# Side-chain replacements in a minibinder against a DZANK-type domain-containing protein

The target was the DZANK-type domain-containing protein of a Thermoprotei archaeon.

Target sequence: MGEDALNYSSNVIAEFLAKLTGVEWTFVSLREEVAGNASQKLLALRPKLVELINNAKSISGEMGGKGVKSISLWMEDGKVLRIALDEGGVIVVKHEFKADSEVARAISTLLSPKVIKCSNCGLDLKLAYNRCTSCLSILPFITDMCPFCGLDLAVKKCPSCNVSVYSDGSRVPLLFKKSYARFRRIEV

Starting binder sequence: DKKPAKMKIKVELEMKNDNGKVKDFVVVSDKGKVFFIDVDFDDKGKVRPLVKKLVRKAVEILKEIDD

Computed backbone of the complex, before any changes:
Amino acid sequence: MGEDALNYSSNVIAEFLAKLTGVEWTFVSLREEVAGNASQKLLALRPKLVELINNAKSISGEMGGKGVKSISLWMEDGKVLRIALDEGGVIVVKHEFKADSEVARAISTLLSPKVIKCSNCGLDLKLAYNRCTSCLSILPFITDMCPFCGLDLAVKKCPSCNVSVYSDGSRVPLLFKKSYARFRRIEV
Amino acid sequence: DKKPAKMKIKVELEMKNDNGKVKDFVVVSDKGKVFFIDVDFDDKGKVRPLVKKLVRKAVEILKEIDD
Repeated sequence: MGEDALNYSSNVIAEFLAKLTGVEWTFVSLREEVAGNASQKLLALRPKLVELINNAKSISGEMGGKGVKSISLWMEDGKVLRIALDEGGVIVVKHEFKADSEVARAISTLLSPKVIKCSNCGLDLKLAYNRCTSCLSILPFITDMCPFCGLDLAVKKCPSCNVSVYSDGSRVPLLFKKSYARFRRIEV
Repeated sequence: DKKPAKMKIKVELEMKNDNGKVKDFVVVSDKGKVFFIDVDFDDKGKVRPLVKKLVRKAVEILKEIDD
């Protein structure tokens, strides 16, 4: 499907988020696909999640704002219920306070509207994924470090043309070093 | 415990307003009552009923998750 090439599947998103440190569970409902280790209970709660989202949108509208990107519920037990919105649906993550910036960054990256292409062949790398060469876990192509074993993945091969690239799709120079990988990762 | 615990609801906006700024807002509730709203706008009177509704719906969702 041509449209599927522009977005990560719910399974990839759910699997990646669930293994981040401090994440208790995930529920991902995108483009008619449901995934995650949360119970079928959250599927039954979808109408109430929609009502909450719509109420937040109404508040945003009264403030002169435009749309809602996420809602997070910060509770006294040190847990956050994060509800991230996308045109294709919703991602819900329960996680510890300390995981907030990592979870938010991961979701933002996985749902980024930016097109990430291999600079050599043009493959859309946003939807590509690899297995970690150490632990064999399935990882989105944009992953710079395996969250399961810590392997440095800042440089990887394009699955189409096999050229070495960074996570943003730019080509690694022929004289590549690991310090180049870190430097290239912080460039926009 | 029958009363809702203290809770902070943070809402992150998707798009910048006309001035090119992203405005998030934060609601703090304690025992089901809205304690604090961290927003920068002139007409808070129209927003208060909607915020109370937001808190009520959030509590309902949390109770059902914790069943």

All structures and all changes in binding described here were computed, not measured.

Round 1. The variant with Leu13 to Arg and Glu64 to Arg had a far lower estimated affinity than the baseline, initially the starting binder. Leu13, on the binder's first strand, had only grazed the target, while Glu64, on its helix, had touched target Leu45 and formed a salt bridge with Lys48. The variant could not be placed reliably, so repulsion between Arg64 and that lysine remained a conjecture.

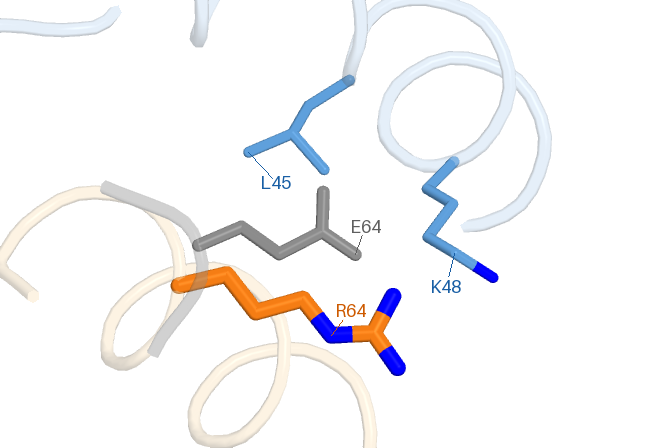
Glu64 to Arg beside target Leu45 and Lys48, with the old side chain gray, the new one orange and target residues blue. These views use one predicted model apiece and draw its polar contacts as dashes; the discussion ignores those that don't recur across predictions.

Round 2. Glu12 to Ile with Phe25 to Arg left predicted binding about as it was, and the baseline was kept. Glu12 had paired its backbone with target Lys69 and Ser70, adding a salt bridge to the former and a hydrogen bond to the latter. Ile12 instead paired with target Ser72 and touched Trp74, as the first strand slid two residues out of register. On the second strand, Arg25 lost the hold of Phe25 on target Ile59 and Met63.

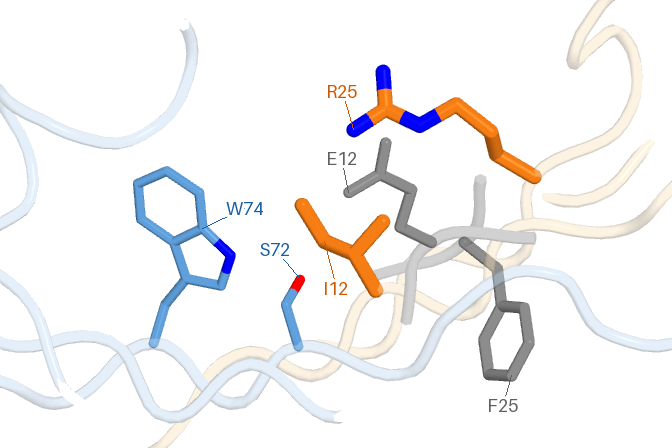
Glu12 to Ile and Phe25 to Arg with target Ser72 and Trp74, the old binder overlaid on the new pose.

Round 3. The predicted effect of Leu13 to Lys with Glu64 to Met was much weaker binding. Met64 still lay against target Leu45 and Lys48 but could not form the salt bridge, and Lys13 found no stable partner. The binder moved, and its Val11 left target Val68. Either the lost ion pair or the new charge on the strand may have been responsible.

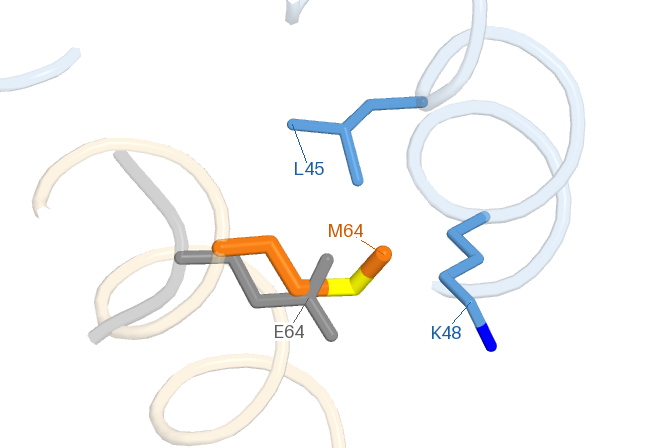
Glu64 to Met beside target Leu45 and Lys48.

Round 4. With Leu54 to Met and Lys57 to Met, the complex was predicted to form about as readily, and neither replacement was kept. Leu54, on the binder's helix, had touched target Leu52, Asn55, Ala56 and Ile59, whereas Met54 reached only Ile59. Met57 traded a salt bridge with target Glu51 for packing against Glu51, Leu52 and Asn55, perhaps making up the loss.

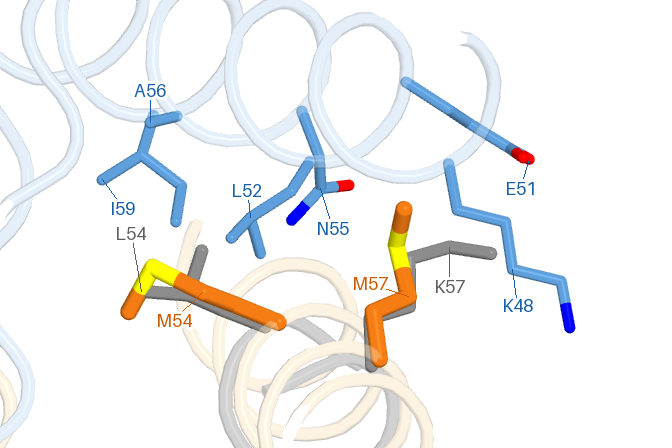
Leu54 to Met and Lys57 to Met among target Lys48, Glu51, Leu52, Asn55, Ala56 and Ile59.

Round 5. The binder was changed by Lys10 to Tyr and Ile61 to Trp, with no net effect on predicted binding, so the baseline stood. Tyr10 preserved the backbone pairing with target Ser72. On the helix, Ile61 had touched target Lys48, Leu49 and Leu52; Trp61 gave up Leu52 but reached Leu73, Ile83 and Val92. Binder Ile65 lost target Trp25 and Leu81, suggesting that the bulky indole gained its reach at a neighbour's expense.

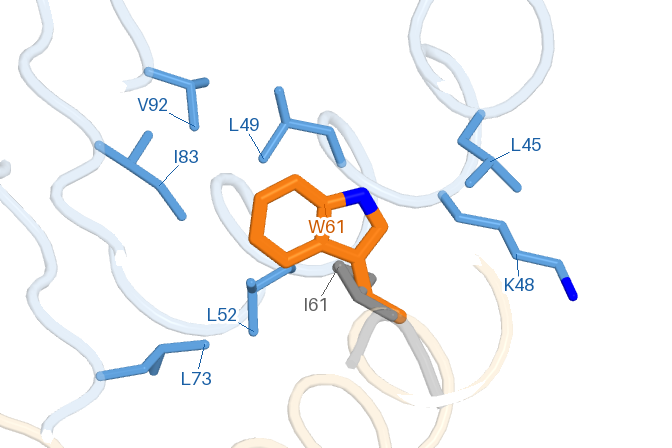
Ile61 to Trp among target Leu45, Lys48, Leu49, Leu52, Leu73, Ile83 and Val92.

Round 6. Affinity was estimated to be far below the baseline's after Leu13 to Trp and Glu14 to Lys. Trp13 met target Ile59, Met63 and Val68, but the binder was displaced. Lys14, in the loop after the first strand, touched only target Lys69 and lost the backbone pairing of Glu14 with Gly67. Binder Glu12 also lost its salt bridge. The added hydrophobic contact apparently could not offset the disturbed strand.

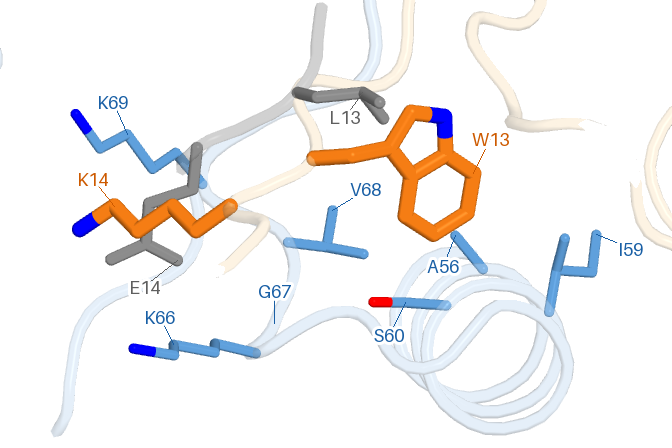
Glu14 to Lys and Leu13 to Trp with target Ala56, Ile59, Ser60, Lys66, Gly67, Val68 and Lys69, the old binder overlaid on the new pose.

Round 7. Glu12 to Ile with Val39 to Leu did little to predicted binding and was not adopted. Ile12 again paired with target Ser72 and touched Trp74, reproducing the slip of round 2 and implicating the shared replacement. In a binder loop, Leu39 lost the contact that Val39 had made with target Met63.

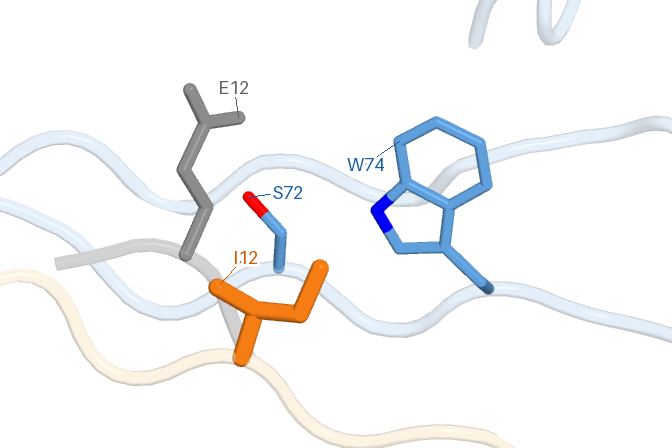
Glu12 to Ile with target Ser72 and Trp74, the old binder overlaid on the new pose.

Round 8. The expected effect of Asp18 to Lys with Ile61 to Phe was stronger binding, and this variant became the baseline. Phe61 kept the partners of Ile61 and added target Leu42, Leu45 and Leu81, so its flat ring seemed well matched to this leucine-rich pocket. Binder Leu13 gained target Met63, although Glu12 lost its salt bridge. Loop position 18 had no lasting contact before or after, making Phe61 the more plausible contributor, but it was not tested alone.

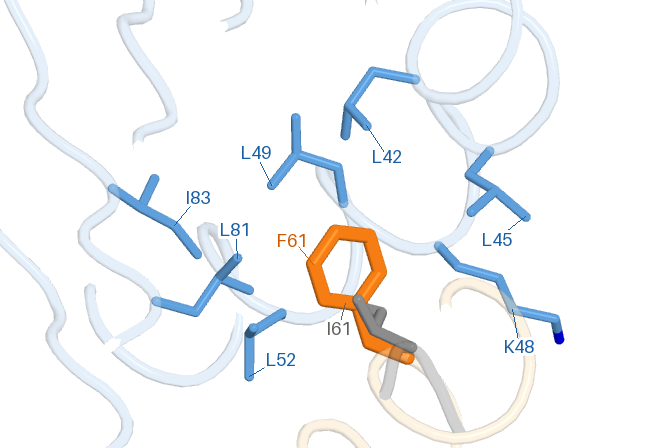
Ile61 to Phe among target Leu42, Leu45, Lys48, Leu49, Leu52, Leu81 and Ile83.

Round 9. With Leu13 to Asn and Phe61 to Ala, the complex was expected to form less readily. Ala61 made none of the ring's contacts, presumably leaving the pocket unfilled. Asn13 hydrogen-bonded to target Ser60 in place of the leucine's nonpolar contact with Ser60 and Met63. Both replacements removed hydrophobic surface, and either could have mattered.

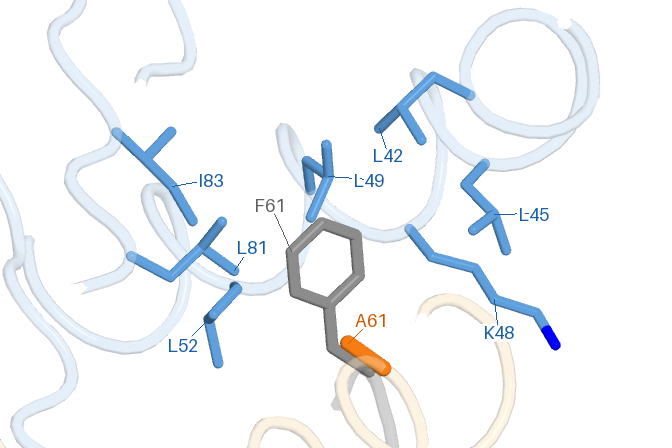
Phe61 to Ala among target Leu42, Leu45, Lys48, Leu49, Leu52, Leu81 and Ile83.

Round 10. The replacements Lys8 to Val and Glu14 to Arg brought no net change in computed binding and were set aside. Val8, on the first strand, kept the backbone pairing with target Trp74 but no longer lay against it. Arg14 retained the glutamate's contacts and added hydrogen bonds to the backbone of target Val68 and Leu85. A positive charge at position 14 was thus compatible with the pairing to target Gly67.

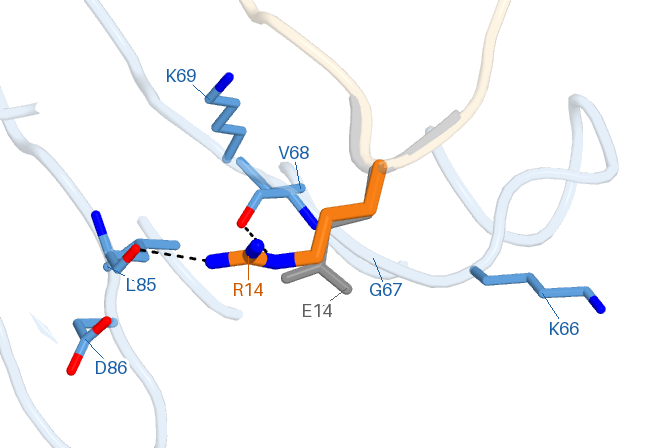
Glu14 to Arg among target Lys66, Gly67, Val68, Lys69, Leu85 and Asp86.

Round 11. The variant with Lys8 to Ile and Val51 to Ile had an estimated affinity close to that of the baseline, which was retained. Like valine, Ile8 kept only the backbone pairing with target Trp74, suggesting that the lysine's side-chain contact was dispensable. On the helix, Ile51 merely brushed target Ile59, as Val51 had.

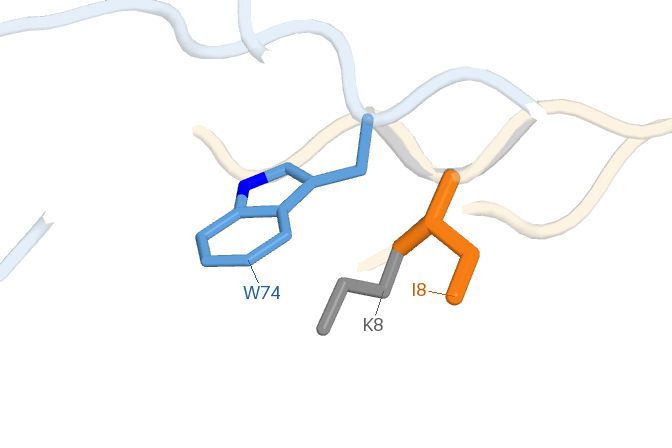
Lys8 to Ile beside target Trp74.

Round 12. Val39 to Ile with Leu54 to Phe strengthened predicted binding, and both were carried into a new baseline. Ile39 stayed against target Met63. Phe54 kept the leucine's contacts with target Asn55, Ala56 and Ile59 and added Leu52 and Ile71, spanning the target's helix and strand. Binder Glu64 also regained its salt bridge with target Lys48. Fuller packing by the ring was a reasonable explanation, though the replacements were not separated.

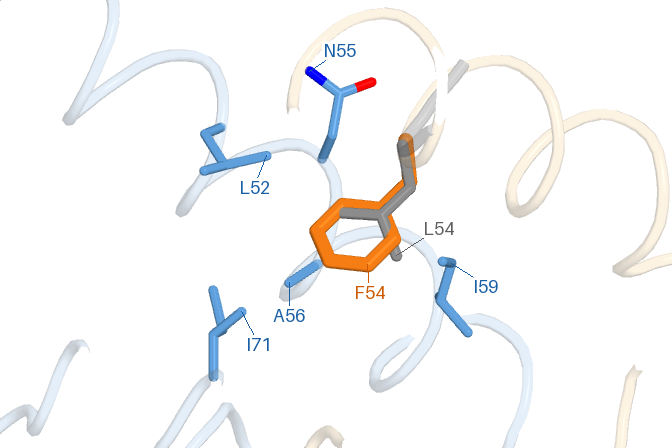
Leu54 to Phe among target Leu52, Asn55, Ala56, Ile59 and Ile71.

Round 13. The modelled effect of Asn17 to Ser with Ile65 to Val was weaker binding. Loop position 17 had no persistent partner in either form. Near the end of the helix, Val65 kept target Trp25 and a backbone hydrogen bond to Lys41, but touched Leu45 instead of Leu81. The shorter side chain may have filled this site less well, and binder Val11 and Glu14 also lost target Val68.

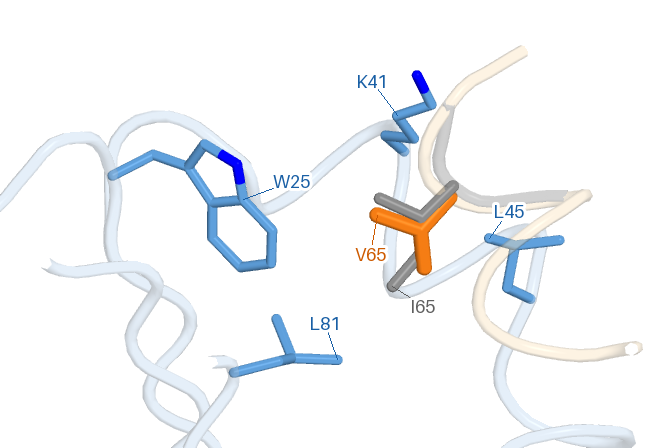
Ile65 to Val among target Trp25, Lys41, Leu45 and Leu81.

Round 14. With Leu50 to Lys and Lys57 to Leu, the complex was predicted to form far less readily. On the helix, Lys50 exchanged packing against target Ile59 and Glu62 for a hydrogen bond to Ser58 and a salt bridge with Glu62. Leu57 gained target Asn55 but lost the bridge to Glu51. Because that bridge had been lost at no net predicted cost in round 4, uncovering Ile59 was the likelier liability.

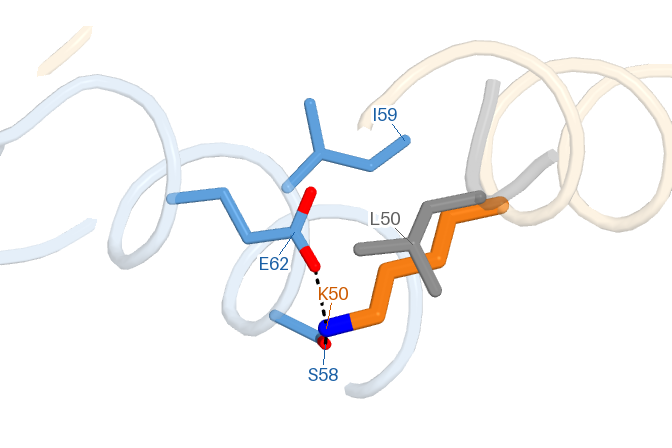
Leu50 to Lys beside target Ser58, Ile59 and Glu62.

Round 15. The binder was changed by Val11 to Ala and Asp67 to Asn, and a large impairment of predicted binding followed. Val11 had rested on target Val68 and Ile71, whereas Ala11 only skimmed Ser72 and Leu73 as the strand slipped out of register. The binder's terminal residue 67 scarcely reached target Lys41 in either form. The valine may therefore have helped to anchor the strand.

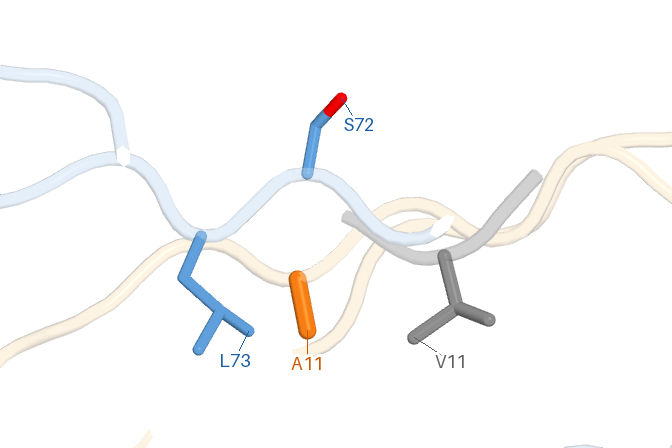
Val11 to Ala with target Ser72 and Leu73, the old binder overlaid on the new pose.

Round 16. Glu12 to Ile and Phe25 to Arg, now applied to the updated baseline, gave a far lower estimated affinity. As in round 2, Ile12 moved from target Lys69 and Ser70 to Ser72 and Trp74, and Arg25 lost target Ile59. The same pair had earlier been predicted to be neutral, and the difference possibly arose because the slip now disturbed a better-fitted interface.

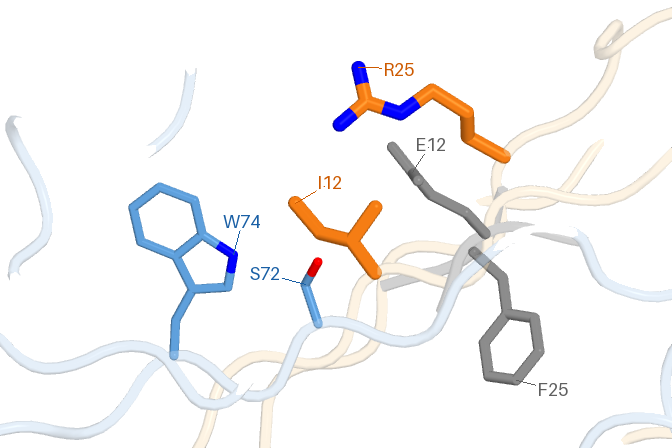
Glu12 to Ile and Phe25 to Arg with target Ser72 and Trp74, the old binder overlaid on the new pose.

Round 17. Leu13 to Ile with Glu64 to Asp weakened predicted binding. Ile13 still touched target Ser60 and Met63, and Asp64 kept target Leu45 and the salt bridge with Lys48, so their own contacts did not explain the result. Nearby, binder Val11 and Glu14 lost target Val68, hinting that branching close to the backbone at position 13 altered the end of the strand.

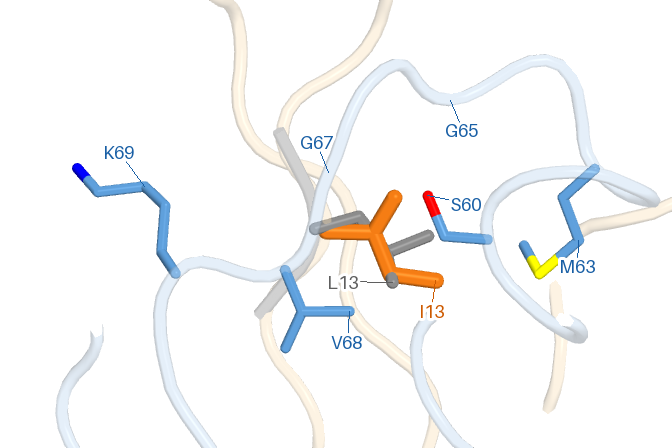
Leu13 to Ile among target Ser60, Met63, Gly65, Gly67, Val68 and Lys69.

Round 18. The computed effect of Lys21 to Gly with Asp30 to Val was much weaker binding. Neither position, in a loop and on the second strand respectively, held the target before or after. The first strand nevertheless slipped, with Lys10 replacing Lys8 opposite target Trp74. An indirect effect through the binder's fold was possible, but the contacts offered no cause.

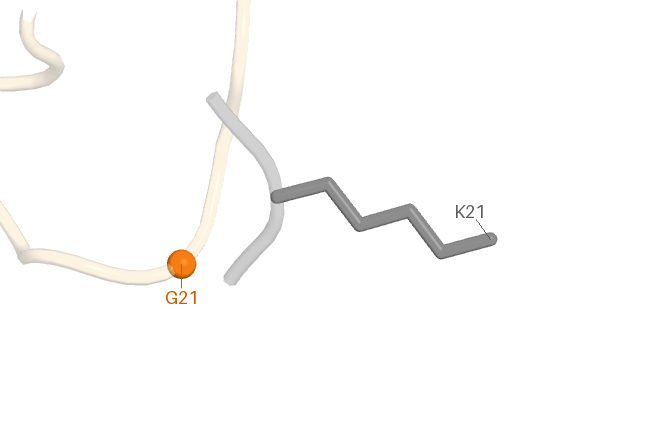
Lys21 to Gly, with no target residue close enough to be drawn.

The best design was that of round 12, carrying Asp18 to Lys, Val39 to Ile, Leu54 to Phe and Ile61 to Phe. Its interface was modelled with confidence, and its predicted binding was far stronger than that of the starting binder.

Final binder sequence: DKKPAKMKIKVELEMKNKNGKVKDFVVVSDKGKVFFIDIDFDDKGKVRPLVKKFVRKAVEFLKEIDD

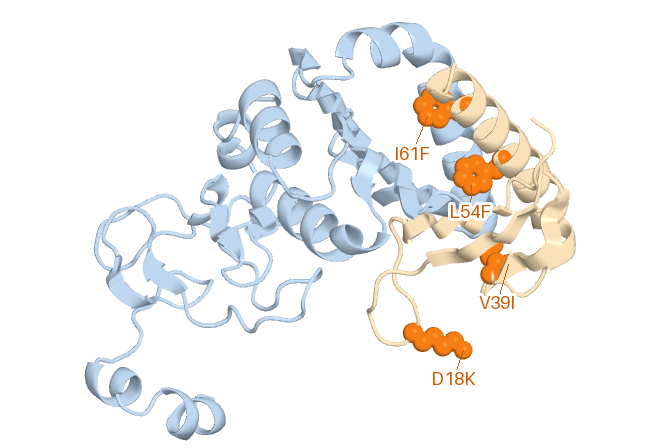
The whole final complex, with the target pale blue, the binder pale orange and side chains that differ from the start as orange spheres.

Overall, the predictions favored a binder that paired a strand with the target and laid a hydrophobic helix face beside it. Binder residues 8, 10, 12 and 14 bonded through their backbones to target Trp74, Ser72, Ser70, Lys69, Gly67 and Lys66. Positions 8, 10 and 14 tolerated other side chains, whereas the preferred register went with Val11 against target Val68 and Ile71, and Glu12 hydrogen-bonded to Ser70. Every variant that replaced Leu13 was predicted to bind more weakly, though each carried another replacement.

On the helix, the predictions favored phenylalanine at position 61, in the target's leucine-rich pocket, and at 54, between target Leu52, Ile59 and Ile71. Tryptophan at 61 and methionine at 54 came with no predicted gain. The favored design also had aliphatic side chains at 50, against target Ile59, and at 62 and 65, against Leu81, with Glu64 and Lys57 complementing target Lys48 and Glu51. The models argued against shrinking residues 11, 61 or 65, trading hydrophobic contact for charge at 50, or assuming that residues outside the interface could be changed freely.